Designing a minibinder against Rhodanobacter FliT

The surface that the binder covers on FliT, a flagellar protein from Rhodanobacter, is a long, mostly helical face lined with leucines, alanines and a few aromatic side chains, with charged residues scattered among them. The binder is a helical miniprotein of 93 residues.

Target sequence, which may be one domain of the protein: MSEGHTSLERALEVSNNMLAAAREGQWDSLPKMEVERAPLLRASHPRDDRSRELLEQLLACNEEMLSLAARARAQIADALSRNGYAHRALNTYVGLGR

Starting binder: DDDDDDDDDDDELEEKEFEPMLIYLANKFNNYQILLFLFGEGEETKKEKKEFLEVLKEFVEYYKKKKGIIDEYLSEASKQLIEEILEFGKEEK

Backbone model:
């Protein structure tokens, strides 16, 4: 009997693959992975403790992804400044929590 | 020297910043959806929605400004992701 957690388990697997790719700087491969992950997250999930545990792990993956993406943008802003390009607005965007 | 900067290298580098921007936006959207499932419309969920909408607004301004450059190299996956997120942000009737 299917337990209905397969979508969340696969979403977590995709999320871990996305983190590995982001850590390697492979940002151009990530939109395809996100397109794969999105319907898995939007699928119907059981409302039980197992789904909660899986979703909390997914939130943790998302927080790391946000951090990696913010750092990637900051690195690009720094490179643009060295090329004589002023990117003050980009720094503000990365620092939203301030 | 018409608008911003004047190097061809800048166009290539601006291309590289788009995907981290898009992924940041997508993950804010995912956070909101997960919080909504777990907690409903609680304080944490409302805060995440507000942050997502703010990020979305800045992304739209960026995309509009650089549309000529970005459209030439967008993958189908990137276009699909953008459309899904924009449709959500466009307020339901």
């Amino acid at each position: 009997m299917s337990e209905g957690h397969t979508s969340l388990e696969r979403a977590l697997e995709v999320s871990n693959n996305m983190l590995a790719a982001a850590r390697e700087g492979q940002w151009d491969s990530l939109p395809k992975m996100e397109v794969e992950r999105a319907p898995l997250l939007r699928a119907s999930h059981p409302r039980d403790d197992r789904s909660r545990e899986l979703l909390e792990q997914l939130l943790a993956c998302n927080e790391e992804m946000l951090s990696l993406a913010a750092r990637a943008r900051a690195q690009i802003a720094d490179a643009l400044s060295r090329n004589g390009y002023a990117h003050r607005a980009l720094n503000t965007y990365v620092g939203l929590g301030r | 020297d018409d608008d911003d900067d004047d190097d061809d290298d800048d166009d290539e580098l601006e291309e590289k910043e788009f995907e981290p921007m898009l992924i940041y936006l997508a993950n804010k959207f995912n956070n909101y959806q997960i919080l909504l499932f777990l907690f409903g419309e609680g304080e944490e969920t409302k805060k995440e929605k507000k942050e997502f909408l703010e990020v979305l607004k800045e992304f739209v301004e960026y995309y509009k400004k650089k549309k000529g450059i970005i459209d030439e190299y967008l993958s189908e996956a990137s276009k699909q992701l953008i459309e899904e997120i924009l449709e959500f942000g466009k307020e339901e009737k």

All structures here are computed, and every outcome comes from comparing predicted interfaces, with nothing measured in the laboratory.

The binder's first helix makes most of the starting contacts, running from the target's Ile76 and Leu80, past its Trp27 and Leu66, to its Leu55. The second helix reaches target Tyr93, and the third lies against target Pro31, Val35 and Arg42. Mutations always refer to the binder. Each mutant is built on and compared with the template, meaning the best design so far.

Ile23→Phe + Asn27→Ala + Glu58→Leu underperforms in silico by a wide margin. In the first helix, Phe23 reaches the target's Met18 but leaves its Pro31, while Ala27 cannot keep the asparagine's hydrogen bond to target Arg37. In the second, Leu58 trades target Tyr93 for Leu80. The pose shifts, which suggests that the added hydrophobic bulk does not fit the original arrangement.

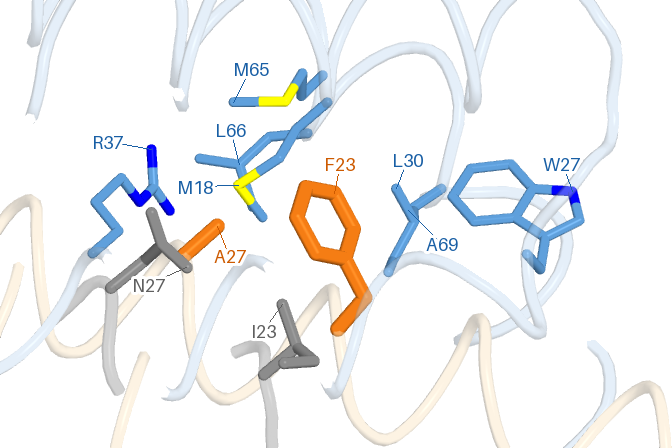
Ile23→Phe + Asn27→Ala near target Met18, Trp27 and Arg37, with old side chains in gray, new ones in orange and target residues in blue. Throughout, dashed lines are the polar contacts of just the one model drawn; only those that persist from model to model count as bonds in the text.

Asn27→Trp + Asn31→His + Phe37→Asp is predicted to bind worse. The new tryptophan spreads over the target's Met18, Leu30 and Met65, and the pose moves. His31 keeps the hydrogen bond to target Asn62 but loses the one to Glu63. Asp37 forms a salt bridge with target Arg47 where the phenylalanine had packed against that loop. Additional contacts evidently do not guarantee a better fit.

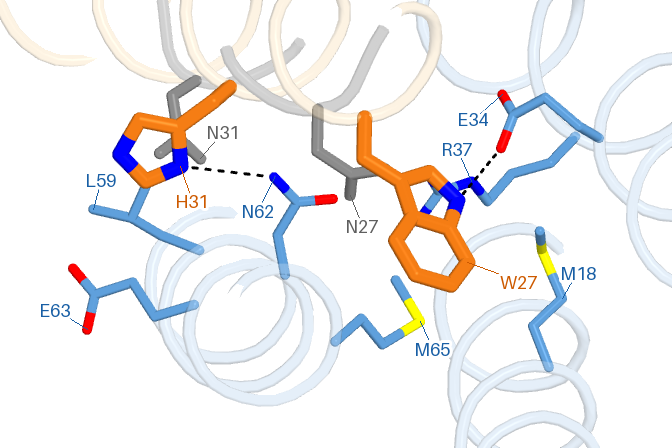
Asn27→Trp + Asn31→His beside target Met18, Asn62, Glu63 and Met65.

With Ile23→Leu + Glu58→Lys + Phe59→Asn, predicted binding is much worse. Leu23 stays on the target's Trp27, Leu30 and Pro31 but lets go of Met65. Neither new residue in the second helix retains contact with target Tyr93, and the salt bridge from binder Glu84 to target Arg42 disappears. Replacing the aromatic Phe59 with a small polar residue may also loosen the binder's own packing.

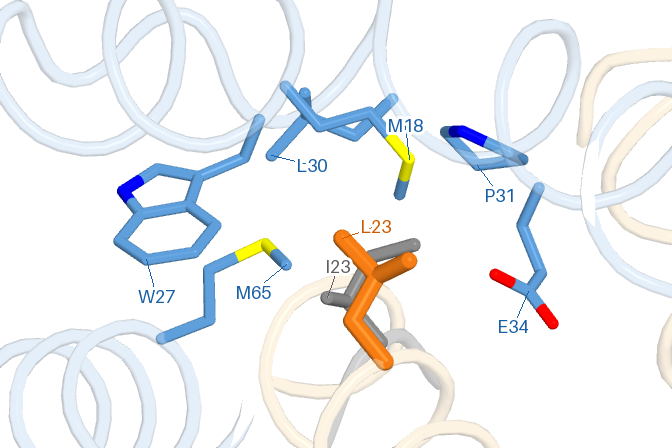
Ile23→Leu among target Trp27, Leu30, Pro31 and Met65.

Pro20→Arg + Lys28→Ile + Leu38→Ile performs about as well as the template in silico. Although the pose shifts, Arg20 lies against the target's Trp27 and Ala72 as the proline did, and Ile28 takes over the lysine's contact with target Leu66. Ile38 keeps target Leu55 while losing Arg52. These first-helix sites seem to accept different residues that offer some aliphatic surface.

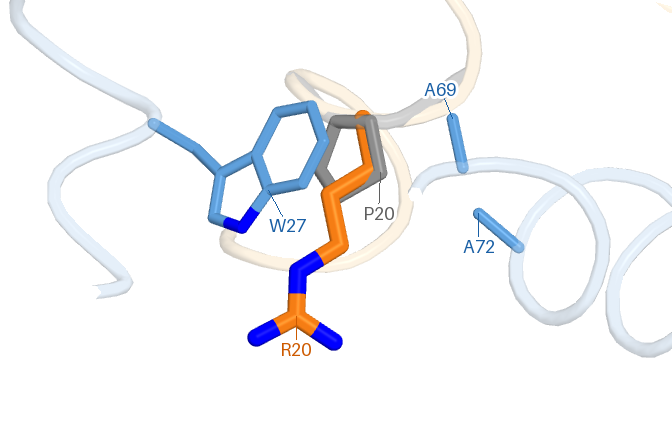
Pro20→Arg near target Trp27, Ala69 and Ala72, with the old binder laid onto the new pose.

Lys16→Phe + Ala26→Asn + Asn31→Trp is predicted to bind far worse, and the complex cannot be placed with confidence. In the template, Lys16 grazes target Ile76, Ala26 sits against target Glu34, and Asn31 hydrogen-bonds to target Asn62 and Glu63. A bulky indole in that last, polar site is a plausible cause, but there are no reliable new contacts to confirm it.

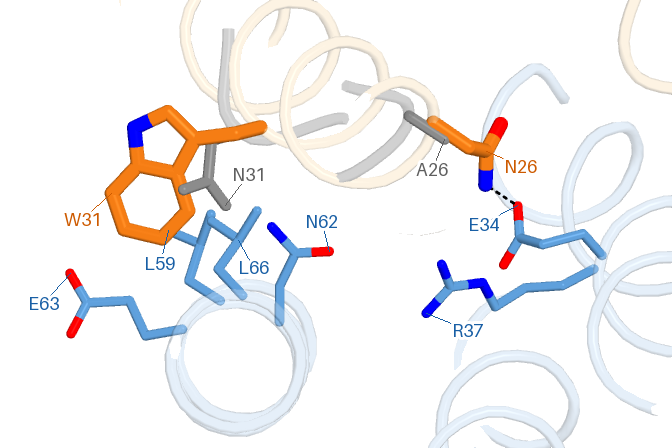
Asn31→Trp + Ala26→Asn with target Glu34, Asn62 and Glu63.

The mutant Glu14→Gln + Lys28→Gly + Gln33→Leu underperforms in silico. Position 14 has no stable partner before or after. Gly28 gives up most of the packing on target Leu66, and glycine tends to destabilize a helix. Leu33 only brushes target Arg42, on which the glutamine rested, and that arginine also loses its salt bridge to binder Glu84.

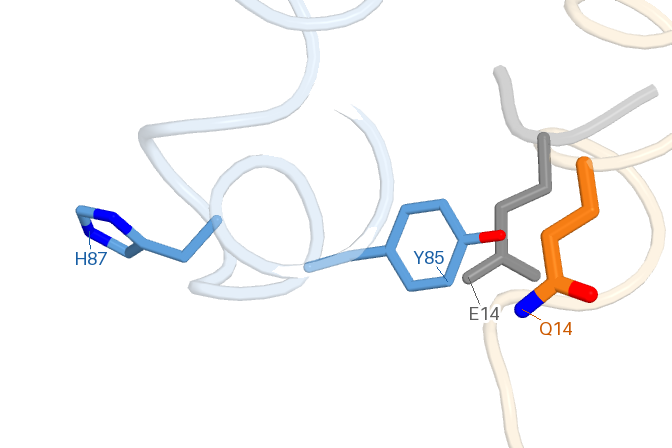
Glu14→Gln near target Tyr85 and His87.

Asp10→Ile + Lys16→Glu + Asn27→Thr leaves predicted binding essentially unchanged. Positions 10 and 16, early in the first helix, lose contacts that were already marginal. Thr27 drops the hydrogen bond to the target's Arg37 but packs against its Asn62, Met65 and Leu66. That bond therefore looks dispensable when a compact side chain still fills the site.

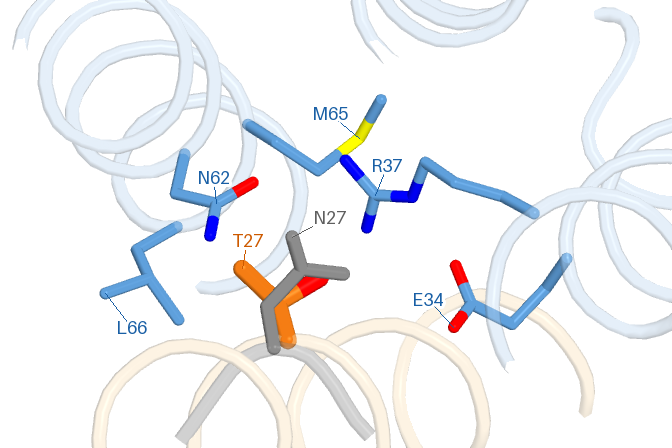
Asn27→Thr beside target Arg37, Asn62, Met65 and Leu66.

Glu14→Leu + Glu17→Ile + Glu58→Asp also comes out level with the template in silico. Leu14 finds no lasting partner. Ile17 keeps the target's Ile76 and exchanges its Leu90 for Arg73 and Tyr93, a largely nonpolar setting that should suit isoleucine. The shorter Asp58 loses target Tyr93 and merely skims Leu96 and Gly97, so a gain and a loss may be cancelling.

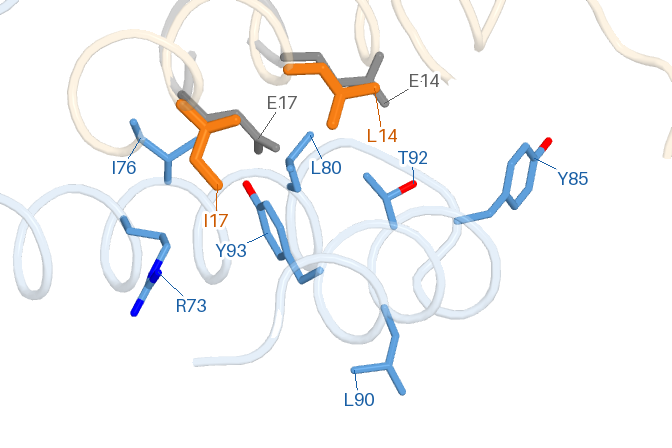
Glu17→Ile + Glu14→Leu with target Arg73, Ile76, Leu80 and Tyr93.

For Pro20→Ala + Asn30→Gly + Val55→Ala, the prediction is far worse binding, with no dependable placement of the binder. Each mutation trims an interface residue: Pro20 packs on target Trp27 and Ala72, Asn30 hydrogen-bonds to target Glu34, and the backbone of Val55 bonds to target Tyr93. Lost packing and a glycine within the main binding helix could both contribute.

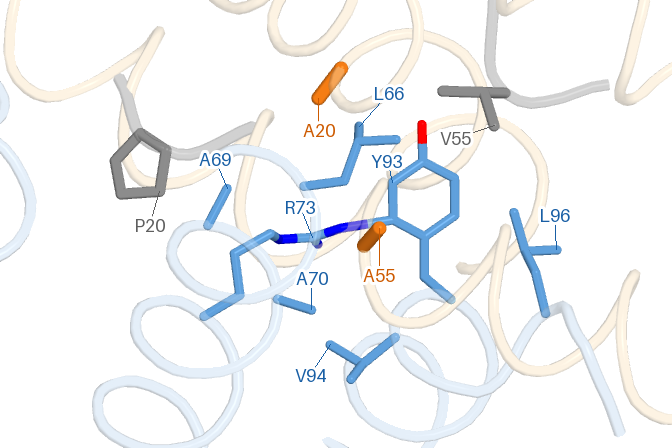
Pro20→Ala + Val55→Ala near target Ala69, Arg73 and Tyr93, with the mutant laid onto the template's pose.

Asp6→Glu + Glu17→Ile + Ile23→Met outperforms the template in silico. Position 6 has no steady contact in either form. Ile17 packs on the target's Ile76 and Arg73, and binder Tyr24 now meets that arginine too. Met23 keeps target Trp27, Leu30 and Pro31 and reaches Glu34 in place of Met65. A flexible, unbranched chain may settle here more easily than isoleucine, leucine or phenylalanine, though its effect is not isolated. All three mutations are carried into the new template.

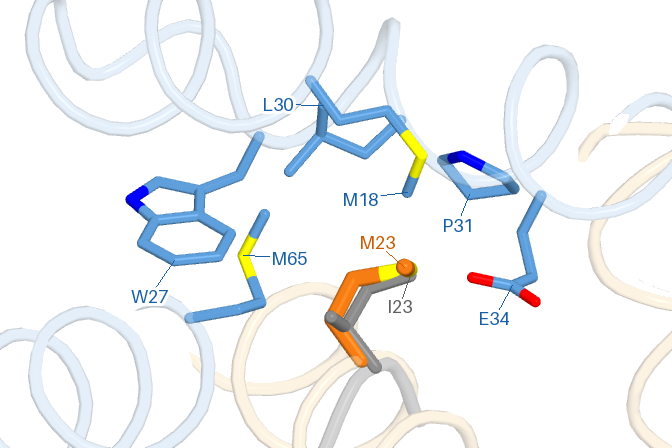
Ile23→Met among target Trp27, Leu30, Pro31 and Glu34.

Ile17→Leu + Leu22→Met + Asn30→Thr is predicted to bind worse than this new template. Leu17 has the same partners as the isoleucine, and Met22 firms up a weak contact with target Pro31. Thr30, however, loses the hydrogen bond to target Glu34 and most of the packing on Leu41, making it the likeliest cause. Binder Tyr24 also parts from target Arg73, and binder Gln33 from target Arg42.

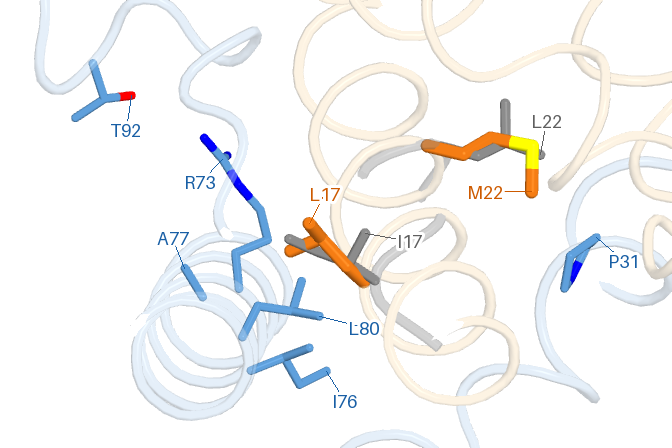
Ile17→Leu + Leu22→Met with target Pro31, Arg73 and Ile76.

Ala26→Ser + Lys28→Arg + Glu58→Gln makes no appreciable difference in silico. Ser26 adds a hydrogen bond to target Glu34, while binder Met23 loses its contact with that residue. Arg28 lies on target Leu66 as the lysine did, presumably through its similar aliphatic stem. Position 58 has no stable target contact in either this mutant or its template.

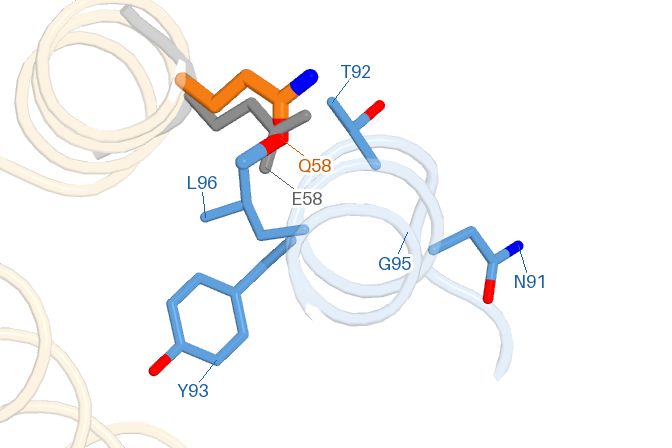
Glu58→Gln near target Thr92, Tyr93 and Leu96.

Pro20→Met + Met23→Pro + Gln33→Ile underperforms heavily in silico. Met20 extends to target Ile76, but Pro23 loses target Pro31 and Glu34, and Ile33 leaves target Arg42. Binder Ile17 and Met21 both come away from target Arg73. Proline has no backbone NH to donate, so moving it along the first helix may distort a closely packed stretch.

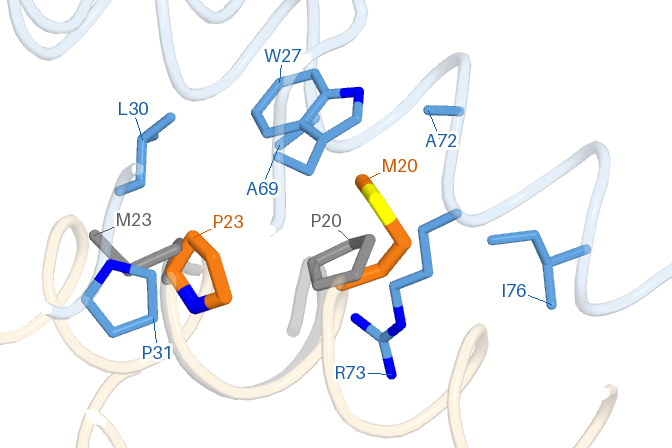
Pro20→Met + Met23→Pro against target Trp27, Leu30, Pro31 and Ile76.

Lys16→Trp + Phe37→Ser + Ala77→Asp is expected to bind worse. Trp16 gains packing on target Ile76. Ser37 retains the backbone hydrogen bond to the target's Arg47 and contact with its Leu55, but no longer covers the His45 and Arg47 loop. In the third helix, Asp77 puts a charge against target Pro31 as well as Lys32. The salt bridge from binder Glu84 to target Arg42 is lost too.

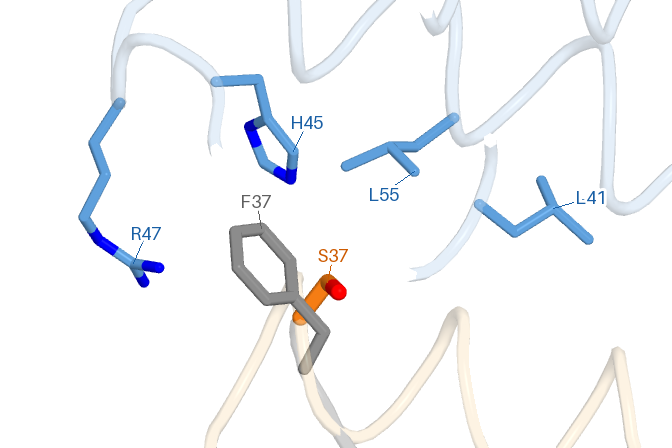
Phe37→Ser beside target His45, Arg47 and Leu55.

Glu14→Val + Phe37→Met + Lys65→Gln roughly matches the template in silico. Val14 loses a contact that the glutamate makes with target Leu80 in this template, and Gln65, in the second helix, just grazes target Thr92. Met37 keeps only target Leu55, giving up the loop and its backbone hydrogen bond. Compared with aspartate and serine, this suggests that a sizeable hydrophobic side chain matters more here than the loop contacts.

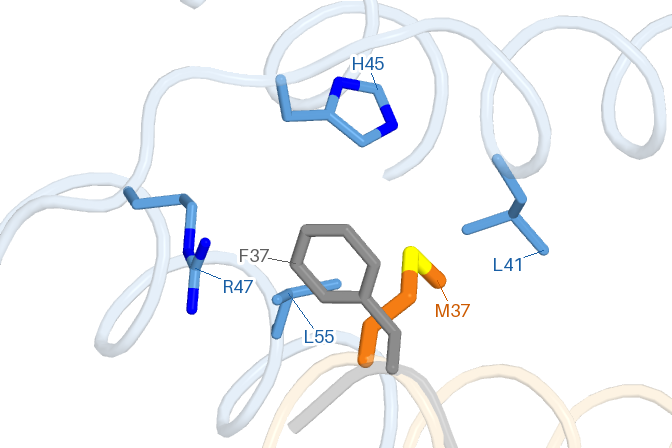
Phe37→Met with target Leu41, His45, Arg47 and Leu55.

Pro20→Leu + Asn27→Thr + Asn30→Gln is predicted to bind neither better nor worse. Leu20 adds the target's Ala69 and Arg73 to the proline's partners, but binder Tyr24 loses those same residues. Threonine is again tolerated at 27 without the bond to target Arg37. Gln30 preserves the hydrogen bond to target Glu34 and the packing on Leu41, consistent with this position preferring an amide.

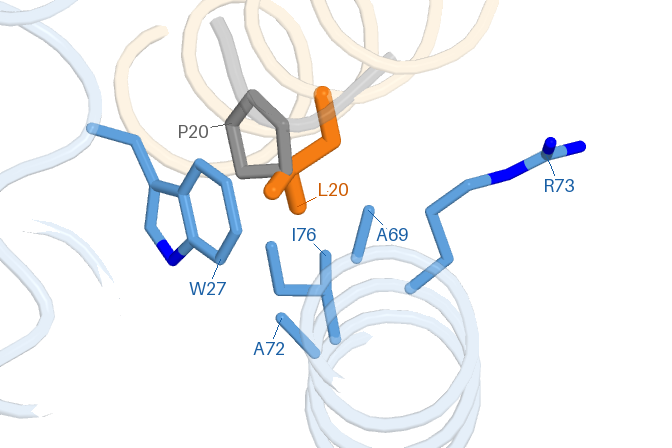
Pro20→Leu among target Trp27, Ala69, Ala72 and Arg73.

Asp10→Lys + Glu58→Gln + Lys65→Leu is predicted to bind better. Lys10 turns a faint contact into packing on target Tyr85. The second helix engages the target's C-terminal region, with Gln58 on its Thr92, Tyr93 and Leu96, and Leu65 on its His87. Binder Val55 now packs on target Tyr93, and the backbone of binder Met21 hydrogen-bonds to it. Glu58→Gln made no such contacts earlier, so the benefit probably depends on its companions; removing charges from the second helix may let this region lie closer. The mutant becomes the template, with all three mutations kept.

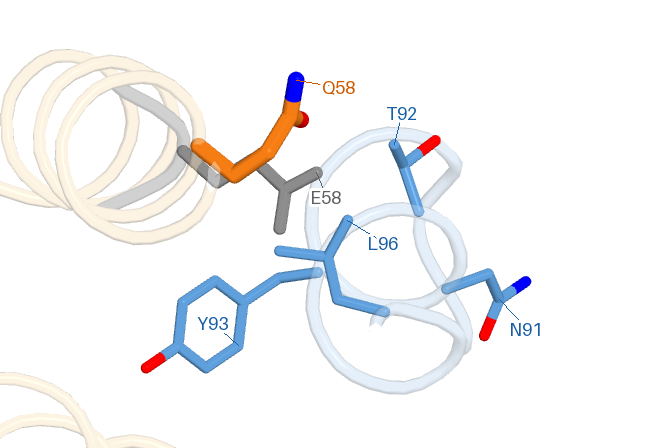
Glu58→Gln with target Asn91, Thr92, Tyr93 and Leu96.

Phe18→His + Val60→Leu + Ala77→Ser underperforms that template in silico. Positions 18 and 60 have no steady target contact before or after, and Ser77 meets target Pro31 and Lys32 just as the alanine did, so the direct contacts do not explain the result. Binder Tyr62 and Leu65 lose target Ala89 and His87, respectively, which hints that altered packing within the binder disturbs the second helix.

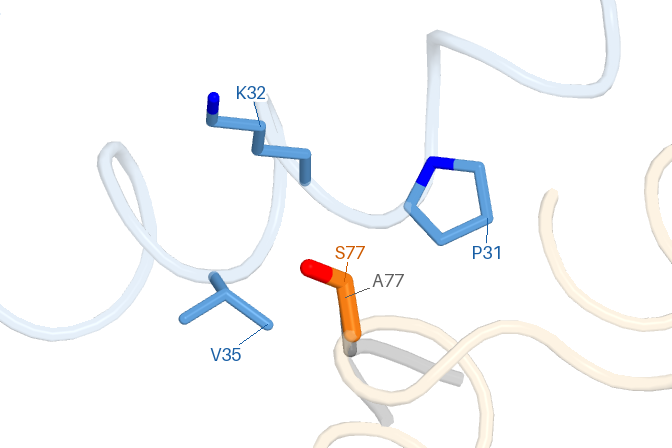
Ala77→Ser beside target Pro31, Lys32 and Val35.

The best design overall is thus the template carrying Asp6→Glu + Asp10→Lys + Glu17→Ile + Ile23→Met + Glu58→Gln + Lys65→Leu. It outperforms the starting binder in silico, and its interface is modelled with confidence.

Final binder: DDDDDEDDDKDELEEKIFEPMLMYLANKFNNYQILLFLFGEGEETKKEKKEFLEVLKQFVEYYKLKKGIIDEYLSEASKQLIEEILEFGKEEK

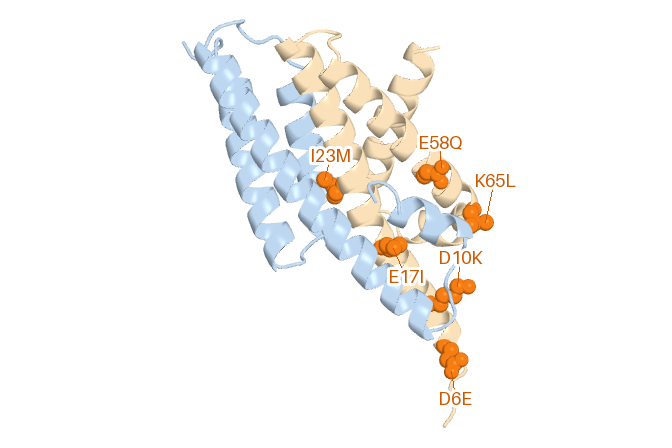
The whole final complex, with the target in pale blue, the binder in pale orange and side chains that differ from the start as orange spheres.

The predictions favor a long first helix with hydrophobic side chains toward the ends of its binding face and amides in between, although no mutation was tested alone. On the hydrophobic side, they favor binder Ile17 against target Arg73 and Ile76, binder Met23 against target Trp27, Leu30 and Pro31, and phenylalanine or methionine at binder position 37 over target Leu55. Binder Leu13, Met21, Tyr24 and Ile34 also carry the interface but were never varied. In the polar middle, the preference is for asparagine or glutamine at binder position 30 to bond with target Glu34, binder Asn31 for target Asn62 and Glu63, and a compact asparagine or threonine at binder position 27.

Beyond that stretch, the predictions favor binder Lys10 on target Tyr85, together with uncharged Gln58 and Leu65 in the second helix against the target region from His87 to Leu96. In the third helix they favor keeping Ala77 by target Pro31 and the Glu84 salt bridge to target Arg42. They disfavor glycine within the first helix, proline at 23, aromatic rings at 23, 27 or 31, branched hydrophobic residues at 33, and small polar residues at 37 or 77.